The target was SSU72, an RNA polymerase II subunit A C-terminal domain phosphatase: MVKFAVICASNMNRSMEAHYQLKKHGYNIQSFGTGSAVRLPGPTANQPNIYNFGTPYNKIHSDLKTQDKALYTRNGLLMMLDRNRNVKAAPQRFHDDSRPFDVIFTCEERVFDAVCEELLARAGVNSRPVHVINVDIEDNHKESVIGAKTILELARQIVASRDLERDMDFIIEDVQTRMPHRLLYTMAFY

The starting binder was a nanobody, numbered sequentially along its chain: QVQLVESGGGLVQAGGSLRLSCTASGRTSSIRIMAWFRQAPGKERDRVSAITIRSGRTWYHDSVKGRFTISRDNAKNTVYLQMNSLKPEDTAVYYCAALVVSVTGGVGSTFYWGQGTQVTVSS

Predicted complex (target, then binder):
């Protein structure tokens, strides 16, 4: 069984839509963020909502609803948090979790770089390959849904492969030509 | 598609310093991380330090933290390892490594090694 992870900055939107979709299709999936904190839009650009990783999605939902229900209904954050709390309890930070994965999806290049750095720091005596695939996804609702379809297709082809190390280049090329997202790929060791 | 050449190794007394260099050539725009590894006689190759090329974030093995400093010169496609307060247990062949990315599903290795440079620390 292939162990998947999907990672964005805050473990709120892009990684959670992909987590929801892969979980719904029966894949072995976890999700994380790489940031130092969970960052969400606030009333203005200068007033973001900041939470620690580990703060339950249910608590974040309640806080934002109390702060300004109309605003956070209109910008879609309450709906996003409803989806999130049905997938898992709280946003999790990749650096705080030591579980091994076979394939890691990232949602932007900064996250890709951070994940590869962390994997290099974890490398042990029995280094095993981990495939890291970046799917550039803009952090908004529409693009997170489209991006999750690309991640789901990648997961489908990965699970169907009889020899992933042989097949990954073909899988990447096929998805790159058929779907709108720019992909980056590397194989790291841990 | 990426070649790595180390330099700066040699013999040094305990407590001394050396600076290693690693210069990359070929498809250097694909490099995301450069790192130093070392292999002492009879031991497995082990991680020493790493740097992310685009952001400059660094990592150090606990045994060298505070004594070694990794840095980069992106204009020269070069990373450096400044090794201070050297100890006999730092004696090893030091290897440069690079983690590269595939932009469009290209084939080939994603992890490249240099030939190594010998560092010997005498007591």
């Amino acid at each position: 069984m292939v162990k998947f992870a999907v990672i964005c900055a805050s473990n709120m939107n892009r990684s959670m839509e992909a987590h929801y979709q892969l979980k719904k299709h029966g894949y072995n999936i976890q999700s994380f963020g790489t940031g130092s904190a969970v960052r969400l839009p606030g009333p203005t650009a200068n007033q973001p909502n900041i939470y620690n990783f580990g703060t339950p999605y249910n608590k974040i939902h309640s806080d934002l609803k109390t702060q300004d229900k109309a605003l956070y209904t209109r910008n879609g954050l309450l709906m996003m948090l409803d989806r999130n709390r049905n997938v898992k309890a709280a946003p999790q930070r990749f650096h705080d979790d030591s579980r091994p994965f076979d394939v890691i999806f990232t949602c932007e290049e900064r996250v890709f770089d951070a994940v590869c750095e962390e994997l290099l720091a974890r490398a042990g005596v029995n280094s095993r390959p981990v495939h890291v695939i970046n799917v550039d996804i803009e952090d908004n609702h529409k693009e997170s849904v489209i991006g999750a379809k690309t991640i789901l297709e990648l997961a489908r082809q990965i699970v169907a492969s009889r020899d992933l190390e042989r097949d990954m280049d073909f899988i990447i090329e096929d998805v790159q030509t058929r779907m709108p997202h720019r992909l980056l790929y590397t194989m790291a060791f841990y | 598609q990426v070649q790595l050449v180390e330099s700066g190794g040699g013999l040094v007394q305990a407590g001394g310093s050396l600076r290693l260099s690693c210069t990359a050539s070929g498809r250097t725009s694909s490099i995301r991380i450069m790192a130093w590894f070392r292999q002492a006689p009879g031991k497995e190759r082990d991680r020493v330090s790493a740097i992310t090329i685009r952001s400059g974030r660094t990592w150090y093995h606990d045994s060298v933290k505070g004594r070694f400093t990794i840095s980069r010169d992106n204009a020269k496609n070069t990373v450096y390892l400044q090794m201070n307060s050297l100890k006999p247990e730092d004696t090893a062949v030091y290897y440069c490594a690079a983690l590269v990315v595939s932009v469009t599903g290209g084939v080939g290795s994603t992890f490249y090694w240099g030939q190594g440079t010998q560092v010997t620390v005498s007591s």

The site combined acidic helical surfaces with an exposed strand. The nanobody's CDR1 and CDR2 faced target Glu109, Asp113 and Glu117, with Arg32, Arg54 and Arg57 supplying salt bridges. CDR3 ran along the target strand around Tyr185 and Thr186 and reached toward Asp169.

All structures and outcomes here came from computation, with no assay behind them. Each design was compared with the reference, the best sequence up to that point.

## Design 1: position 32

With tyrosine in place of the binder's Arg32, predicted binding was weaker. Arginine had paired with target Glu109 and Asp113, which a neutral phenol cannot do ionically. The complex could no longer be modelled reliably, so lost charge pairing was a plausible but unconfirmed cause.

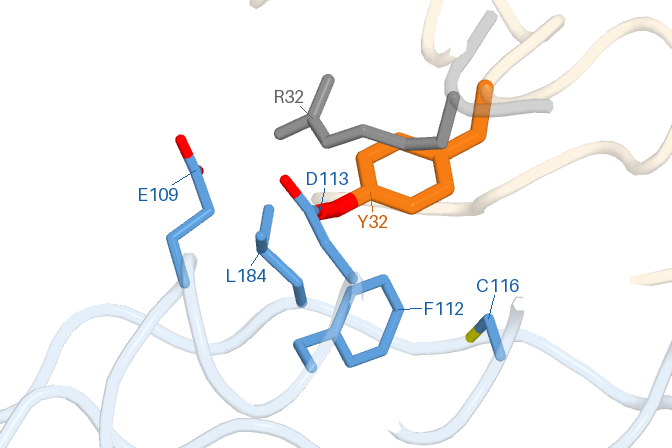
Tyrosine (orange) in place of Arg32 (gray), with target residues, including Glu109 and Asp113, in blue. In every panel, a dashed line is a polar contact in that particular model; the text goes by what most predictions agree on, which may be fewer bonds.

## Design 2: positions 32, 54, 99 and 103

Lysine in place of Arg32, serine in place of Arg54, phenylalanine in place of Leu99 and threonine in place of Val103 were together predicted to impair binding severely. Both arginines had engaged target Glu109, and Leu99 had rested against target Cys116. No dependable structure emerged, and the mutations' effects could not be separated.

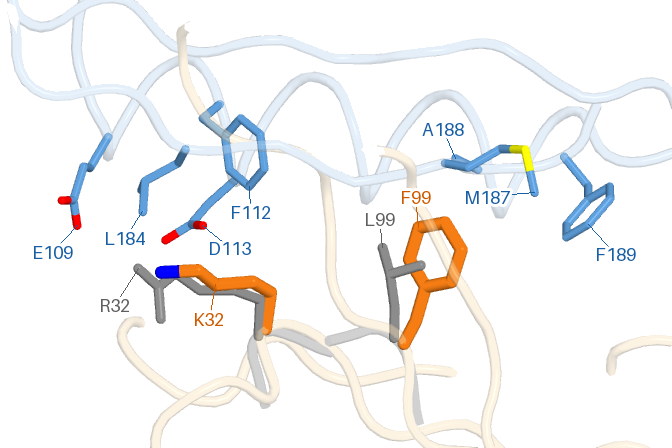
Phe99 and Lys32 laid onto the earlier pose, near target Glu109, Asp113 and Phe189.

## Design 3: positions 57, 102, 103 and 107

This design had lysine in place of Arg57, threonine in place of both Ser102 and Val103, and proline in place of Val107. Predicted binding was stronger, and it became the reference.

Lys57 preserved the salt bridge to target Glu117, and Thr102 the backbone pairing with target Tyr185. Thr103 gained a hydrogen bond from its backbone to target Gln176. Where Val107 had met Asp169, the proline ring lay against the target's Glu165, Met168, Tyr185 and Met187. A better seated CDR3 may explain the gain, though this comparison singled out no mutation.

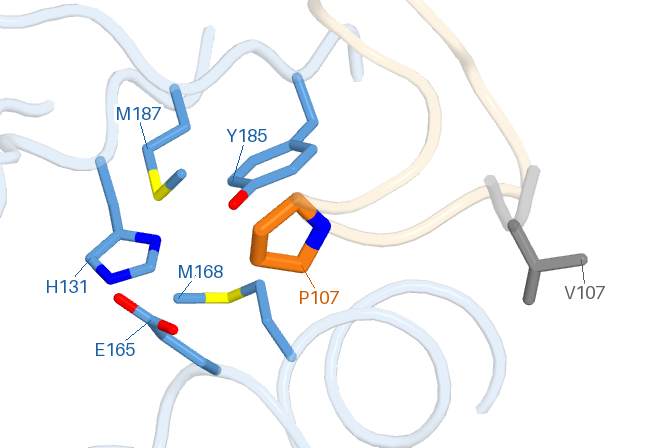
Proline in place of Val107 near target Glu165, Met168, Tyr185 and Met187, with the old binder laid onto the new pose.

## Design 4: position 102

Restoring serine in place of Thr102 was predicted to be deleterious. The backbone pairing with target Tyr185 survived, but the packing against it disappeared, and the binder's Pro107 lost most of its contacts. Threonine's extra methyl group, on a branched side chain suited to extended backbones, probably helped hold this loop in position.

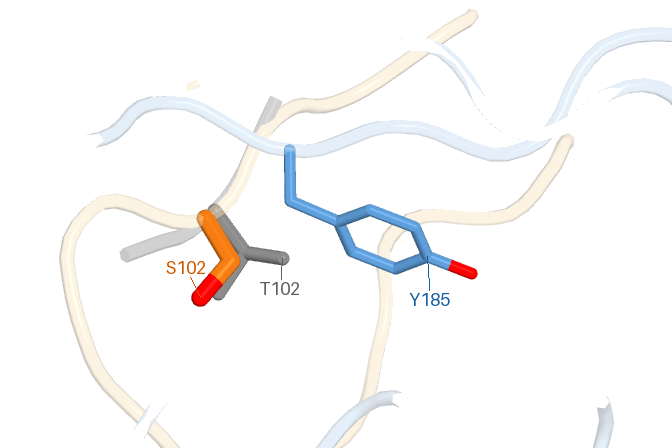
Serine in place of Thr102, beside target Tyr185.

## Design 5: position 103

Leucine in place of Thr103 was predicted to impair binding. The hydrogen bond to target Gln176 vanished, and leucine only grazed that residue and target Arg182 to Leu184. Since the bond had come from the binder's backbone, the new side chain presumably acted by shifting the loop.

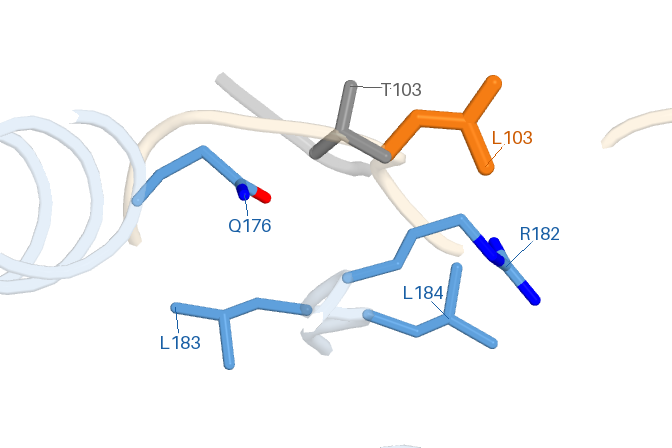
Leucine in place of Thr103, near target Gln176, Arg182 and Leu184.

## Design 6: position 106

Predicted binding was weaker with leucine in place of Gly106. Glycine had brushed target Asp169 and Tyr185, whereas leucine found no lasting partner. The neighboring Pro107 lost target Glu165, Met168 and Met187, suggesting that glycine's backbone freedom helped position the proline.

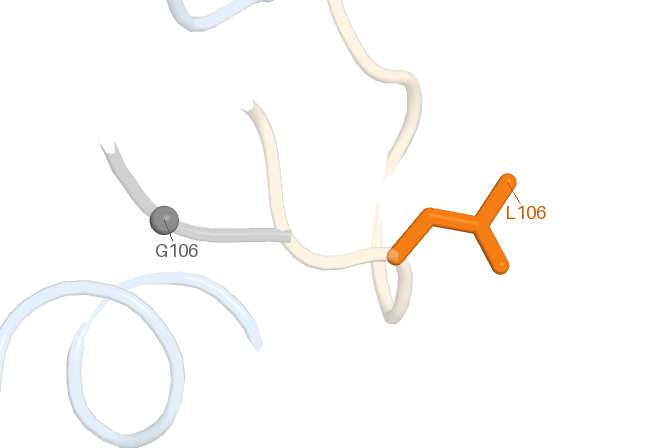
Leucine in place of Gly106, with the old binder laid onto the new pose and no target residue close enough to draw.

## Design 7: position 105

Leucine in place of Gly105 was predicted to be strongly deleterious. Glycine had made only glancing contact with target Asp169 and Tyr185, yet without it the binder's placement became uncertain. Its value may have lain in the loop shapes available to a residue without a side chain.

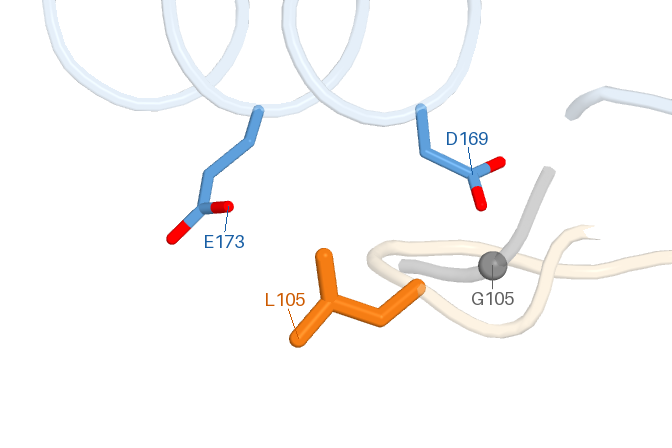
Leucine in place of Gly105, near target Asp169 and Glu173.

## Design 8: position 33

Glutamate in place of Ile33 was predicted to be neutral, and the reference stood. Both side chains lay against target Leu120, glutamate perhaps through its methylene groups. The binder's Arg47 gained a hydrogen bond to the backbone of target Phe189, with no evident net benefit.

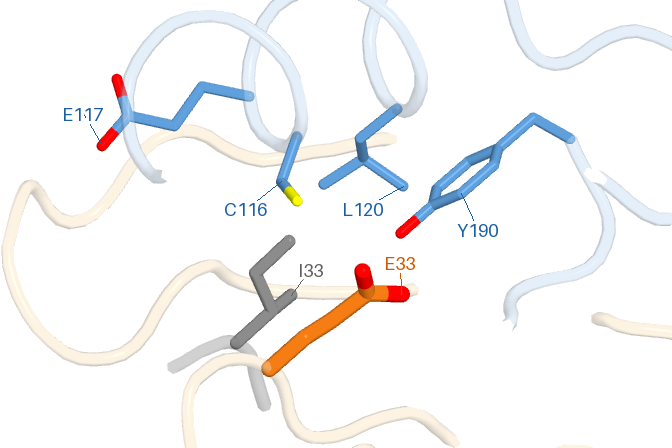
Glutamate in place of Ile33, near target Cys116, Glu117 and Leu120.

## Design 9: position 101

Alanine in place of Val101 was predicted to improve binding and was carried into the new reference. The smaller residue kept contact with target Phe112 and added target Leu184, as though trimming it let the loop settle closer. Contacts also shifted elsewhere: the binder's Arg47 engaged target Ala121, while Arg54 lost its salt bridge to target Asp113.

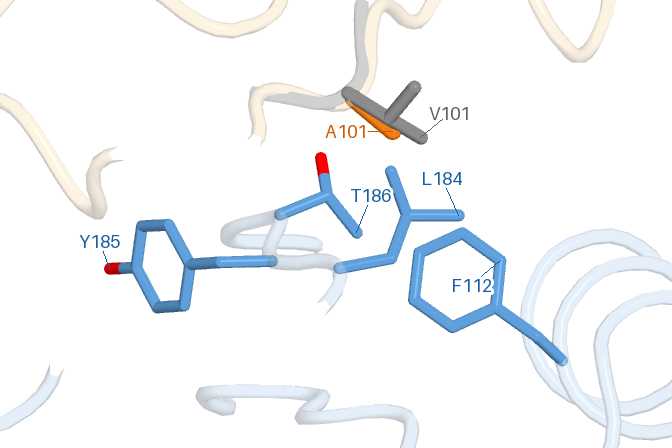
Alanine in place of Val101, near target Phe112 and Leu184.

## Design 10: positions 99, 103, 104 and 111

Phenylalanine in place of both Leu99 and Thr103, asparagine in place of Thr104 and tyrosine in place of Phe111 made predicted binding much weaker. Phe103 and Asn104 found packing partners, but position 103 lost its hydrogen bond to target Gln176. Position 99 left target Cys116, and position 111 exchanged target Leu120 for Phe189. The new contacts evidently did not compensate, though no single cause could be assigned.

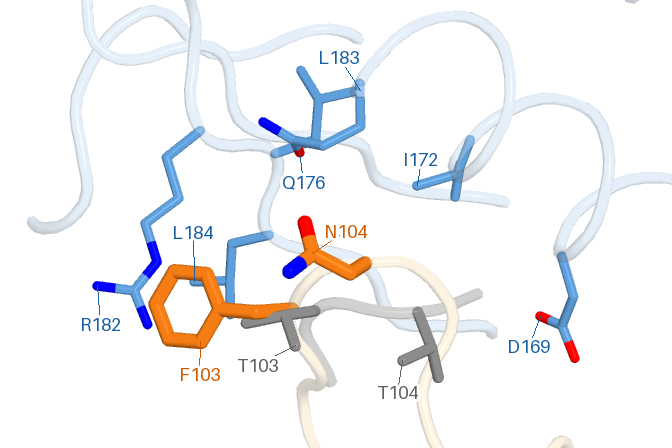
Phe103 and Asn104 in place of threonines, near target Gln176, Arg182 and Leu184.

## Design 11: position 111

With glutamate in place of Phe111, the design was predicted to bind more weakly. The aromatic ring had covered target Leu120, while glutamate merely skimmed target Phe189. Giving up a hydrophobic contact and adding negative charge near an acidic site could both have contributed.

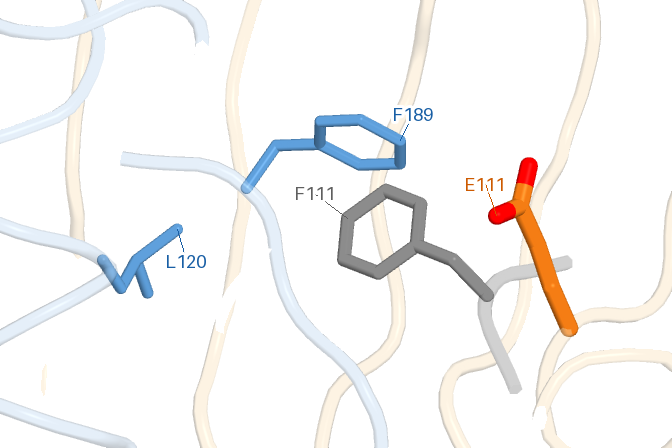
Glutamate in place of Phe111, near target Leu120 and Phe189.

## Design 12: positions 52, 57, 102 and 103

Serine in place of Thr52, arginine in place of Lys57, alanine in place of Thr102 and isoleucine in place of Thr103 were jointly predicted to be highly deleterious. Ser52 hydrogen-bonded to target Glu117, and Arg57 kept the salt bridge there. Ala102 still paired with target Tyr185, but Ile103 lost the bond to target Gln176. Designs 4 and 5 made the two CDR3 mutations reasonable suspects, although neither was isolated.

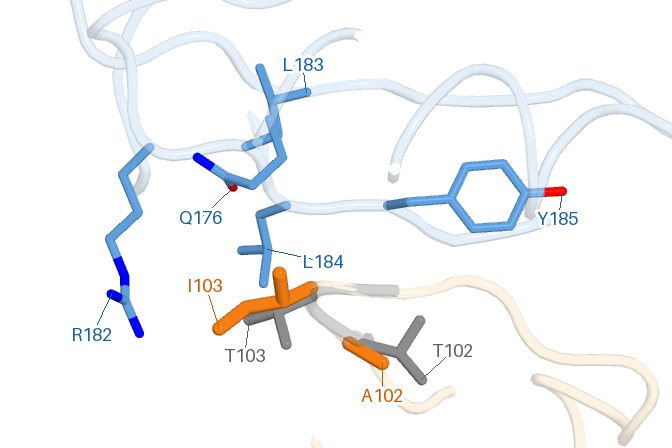
Ile103 and Ala102 in place of threonines, near target Gln176, Leu184 and Tyr185.

## Design 13: positions 57, 105, 107 and 110

Arginine in place of Lys57, isoleucine in place of Gly105, tyrosine in place of Pro107 and leucine in place of Thr110 were predicted to impair binding. Position 57 lost its salt bridge to target Glu117, and Tyr107 made only faint contact. Ile105 and Leu110 both lay against the target, but gave up the hydrogen bonds their predecessors had made to the backbones of target Asp169 and Met187, respectively. Added nonpolar surface apparently did not repay these polar losses.

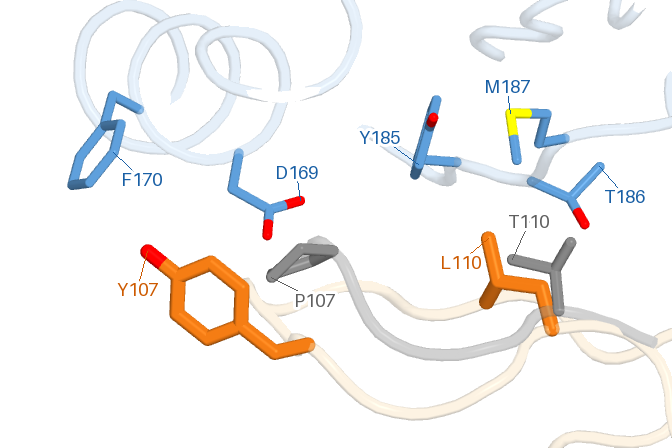
Leucine in place of Thr110 and tyrosine in place of Pro107, near target Asp169, Tyr185 and Met187.

## Design 14: positions 32, 33, 101 and 110

Predicted binding was far weaker with glutamine in place of both Arg32 and Ile33, proline in place of Ala101 and aspartate in place of Thr110. The modelled complex was too uncertain to interpret. Removing the charge that paired with target Glu109 and Asp113, or constraining the backbone beside the target strand, might each have mattered.

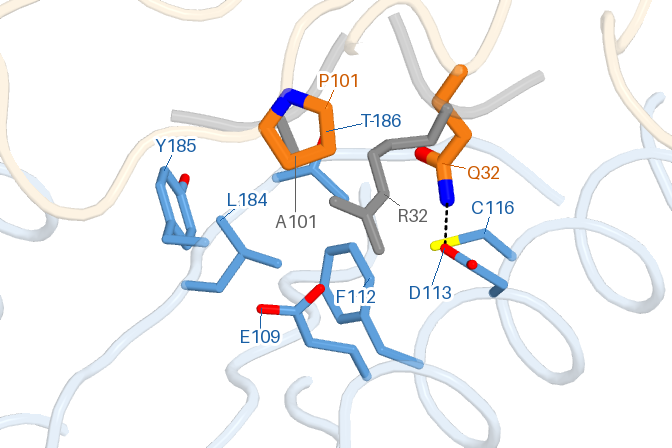
Proline in place of Ala101 and glutamine in place of Arg32, near target Glu109, Phe112, Asp113 and Leu184.

## Design 15: positions 58, 101, 102 and 105

Valine in place of Thr58, arginine in place of Ala101, asparagine in place of Thr102 and leucine in place of Gly105 were predicted to impair binding greatly. Again no reliable arrangement was found. Leu105 alone had had a similar effect in design 7, and arginine seemed ill suited to the spot where alanine had met target Phe112 and Leu184.

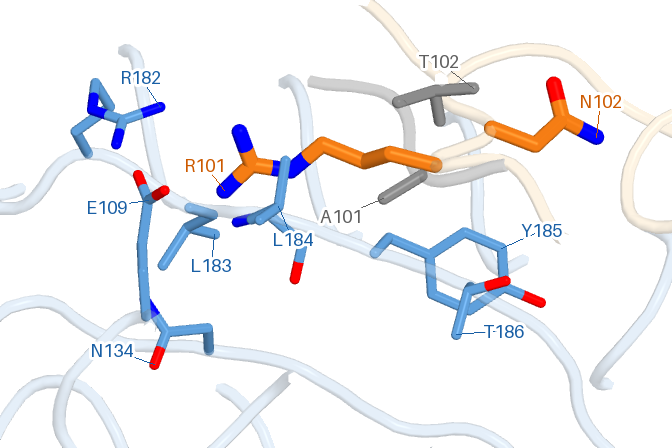
Arg101 and Asn102 laid onto the earlier pose, near target Leu184, Tyr185 and Thr186.

## Design 16: position 52

Alanine in place of Thr52 was predicted to be beneficial, and this design became the reference. Contact at this position moved from target Asp113 to Glu117. Around it, the binder's Arg54 regained its salt bridge to Asp113, Ser55 hydrogen-bonded to Glu117, and Ala50 met target Leu120, while Arg47 released target Ala121. A small nonpolar residue probably let CDR2 fit the helix more closely.

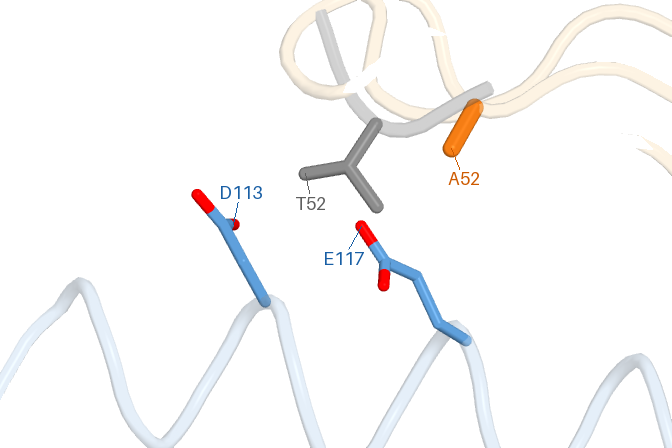
Alanine in place of Thr52, near target Asp113 and Glu117.

## Design 17: position 33

Valine in place of Ile33 left predicted binding much weaker. Isoleucine had spanned target Cys116 and Leu120, but the shorter valine reached only Leu120. Since glutamate had been tolerated in an earlier reference, length may have mattered more than hydrophobicity, though the contacts did not fully explain so large a loss.

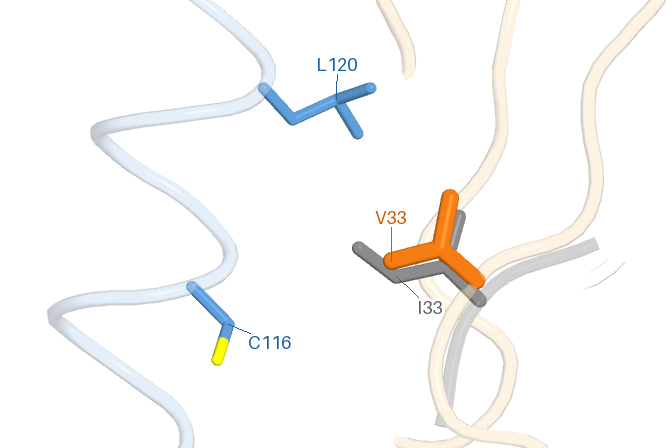
Valine in place of Ile33, near target Cys116 and Leu120.

## Design 18: positions 33, 100, 104 and 110

Valine in place of Ile33, tyrosine in place of Val100, isoleucine in place of Thr104 and proline in place of Thr110 were predicted to be markedly deleterious. Position 100 lost its backbone hydrogen bond to target Thr186, and Pro107 shed most of its contacts, although Ile104 reached target Glu173. Val33 had been very costly alone, so the others' effects remained unresolved.

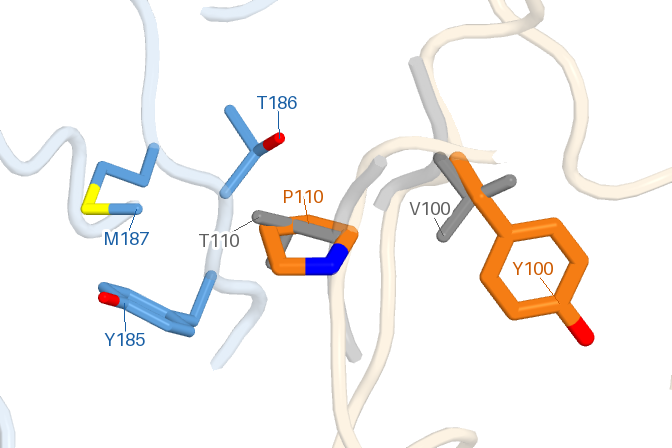
Proline in place of Thr110 and tyrosine in place of Val100, near target Tyr185, Thr186 and Met187.

## What the predictions favored

Design 16 was the best overall, with a confidently modelled interface and far stronger predicted binding than the starting nanobody. It carried Ala52, Lys57, Ala101, Thr102, Thr103 and Pro107.

Its sequence was: QVQLVESGGGLVQAGGSLRLSCTASGRTSSIRIMAWFRQAPGKERDRVSAIAIRSGKTWYHDSVKGRFTISRDNAKNTVYLQMNSLKPEDTAVYYCAALVATTTGGPGSTFYWGQGTQVTVSS

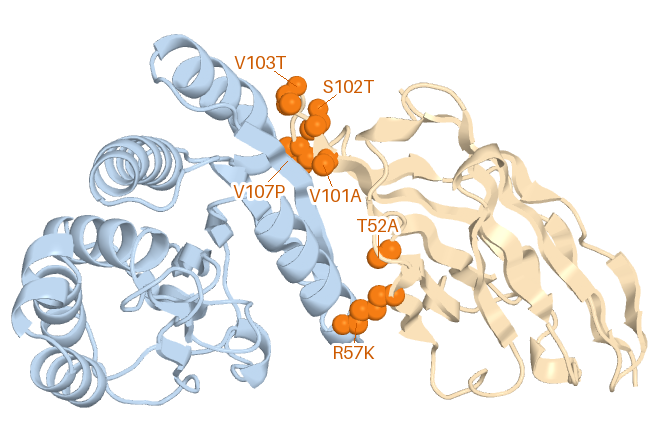
The final complex, with the target pale blue, the binder pale orange and side chains that differ from the start as orange spheres.

Against target Glu109 and Asp113, the predictions favored positive charge, supplied by the binder's Arg32 and Arg54. Around target Cys116 and Leu120, they favored a side chain with sufficient reach at binder position 33 and retention of Phe111. Alanine was preferred to larger, branched residues at binder position 52, facing target Glu117, and at 101, facing target Phe112 and Leu184.

Elsewhere, CDR3 carried the interface largely through its backbone: Val100 bonded to target Thr186, Thr102 to Tyr185 and Thr103 to Gln176, while Pro107 lay against target Met168, Tyr185 and Met187. The predictions favored threonine at 102 and 103 and glycine at 105 and 106. They argued against bulky residues at the loop's tip, removing the charge at 32, shortening 33 to valine, and trading backbone hydrogen bonds for extra packing.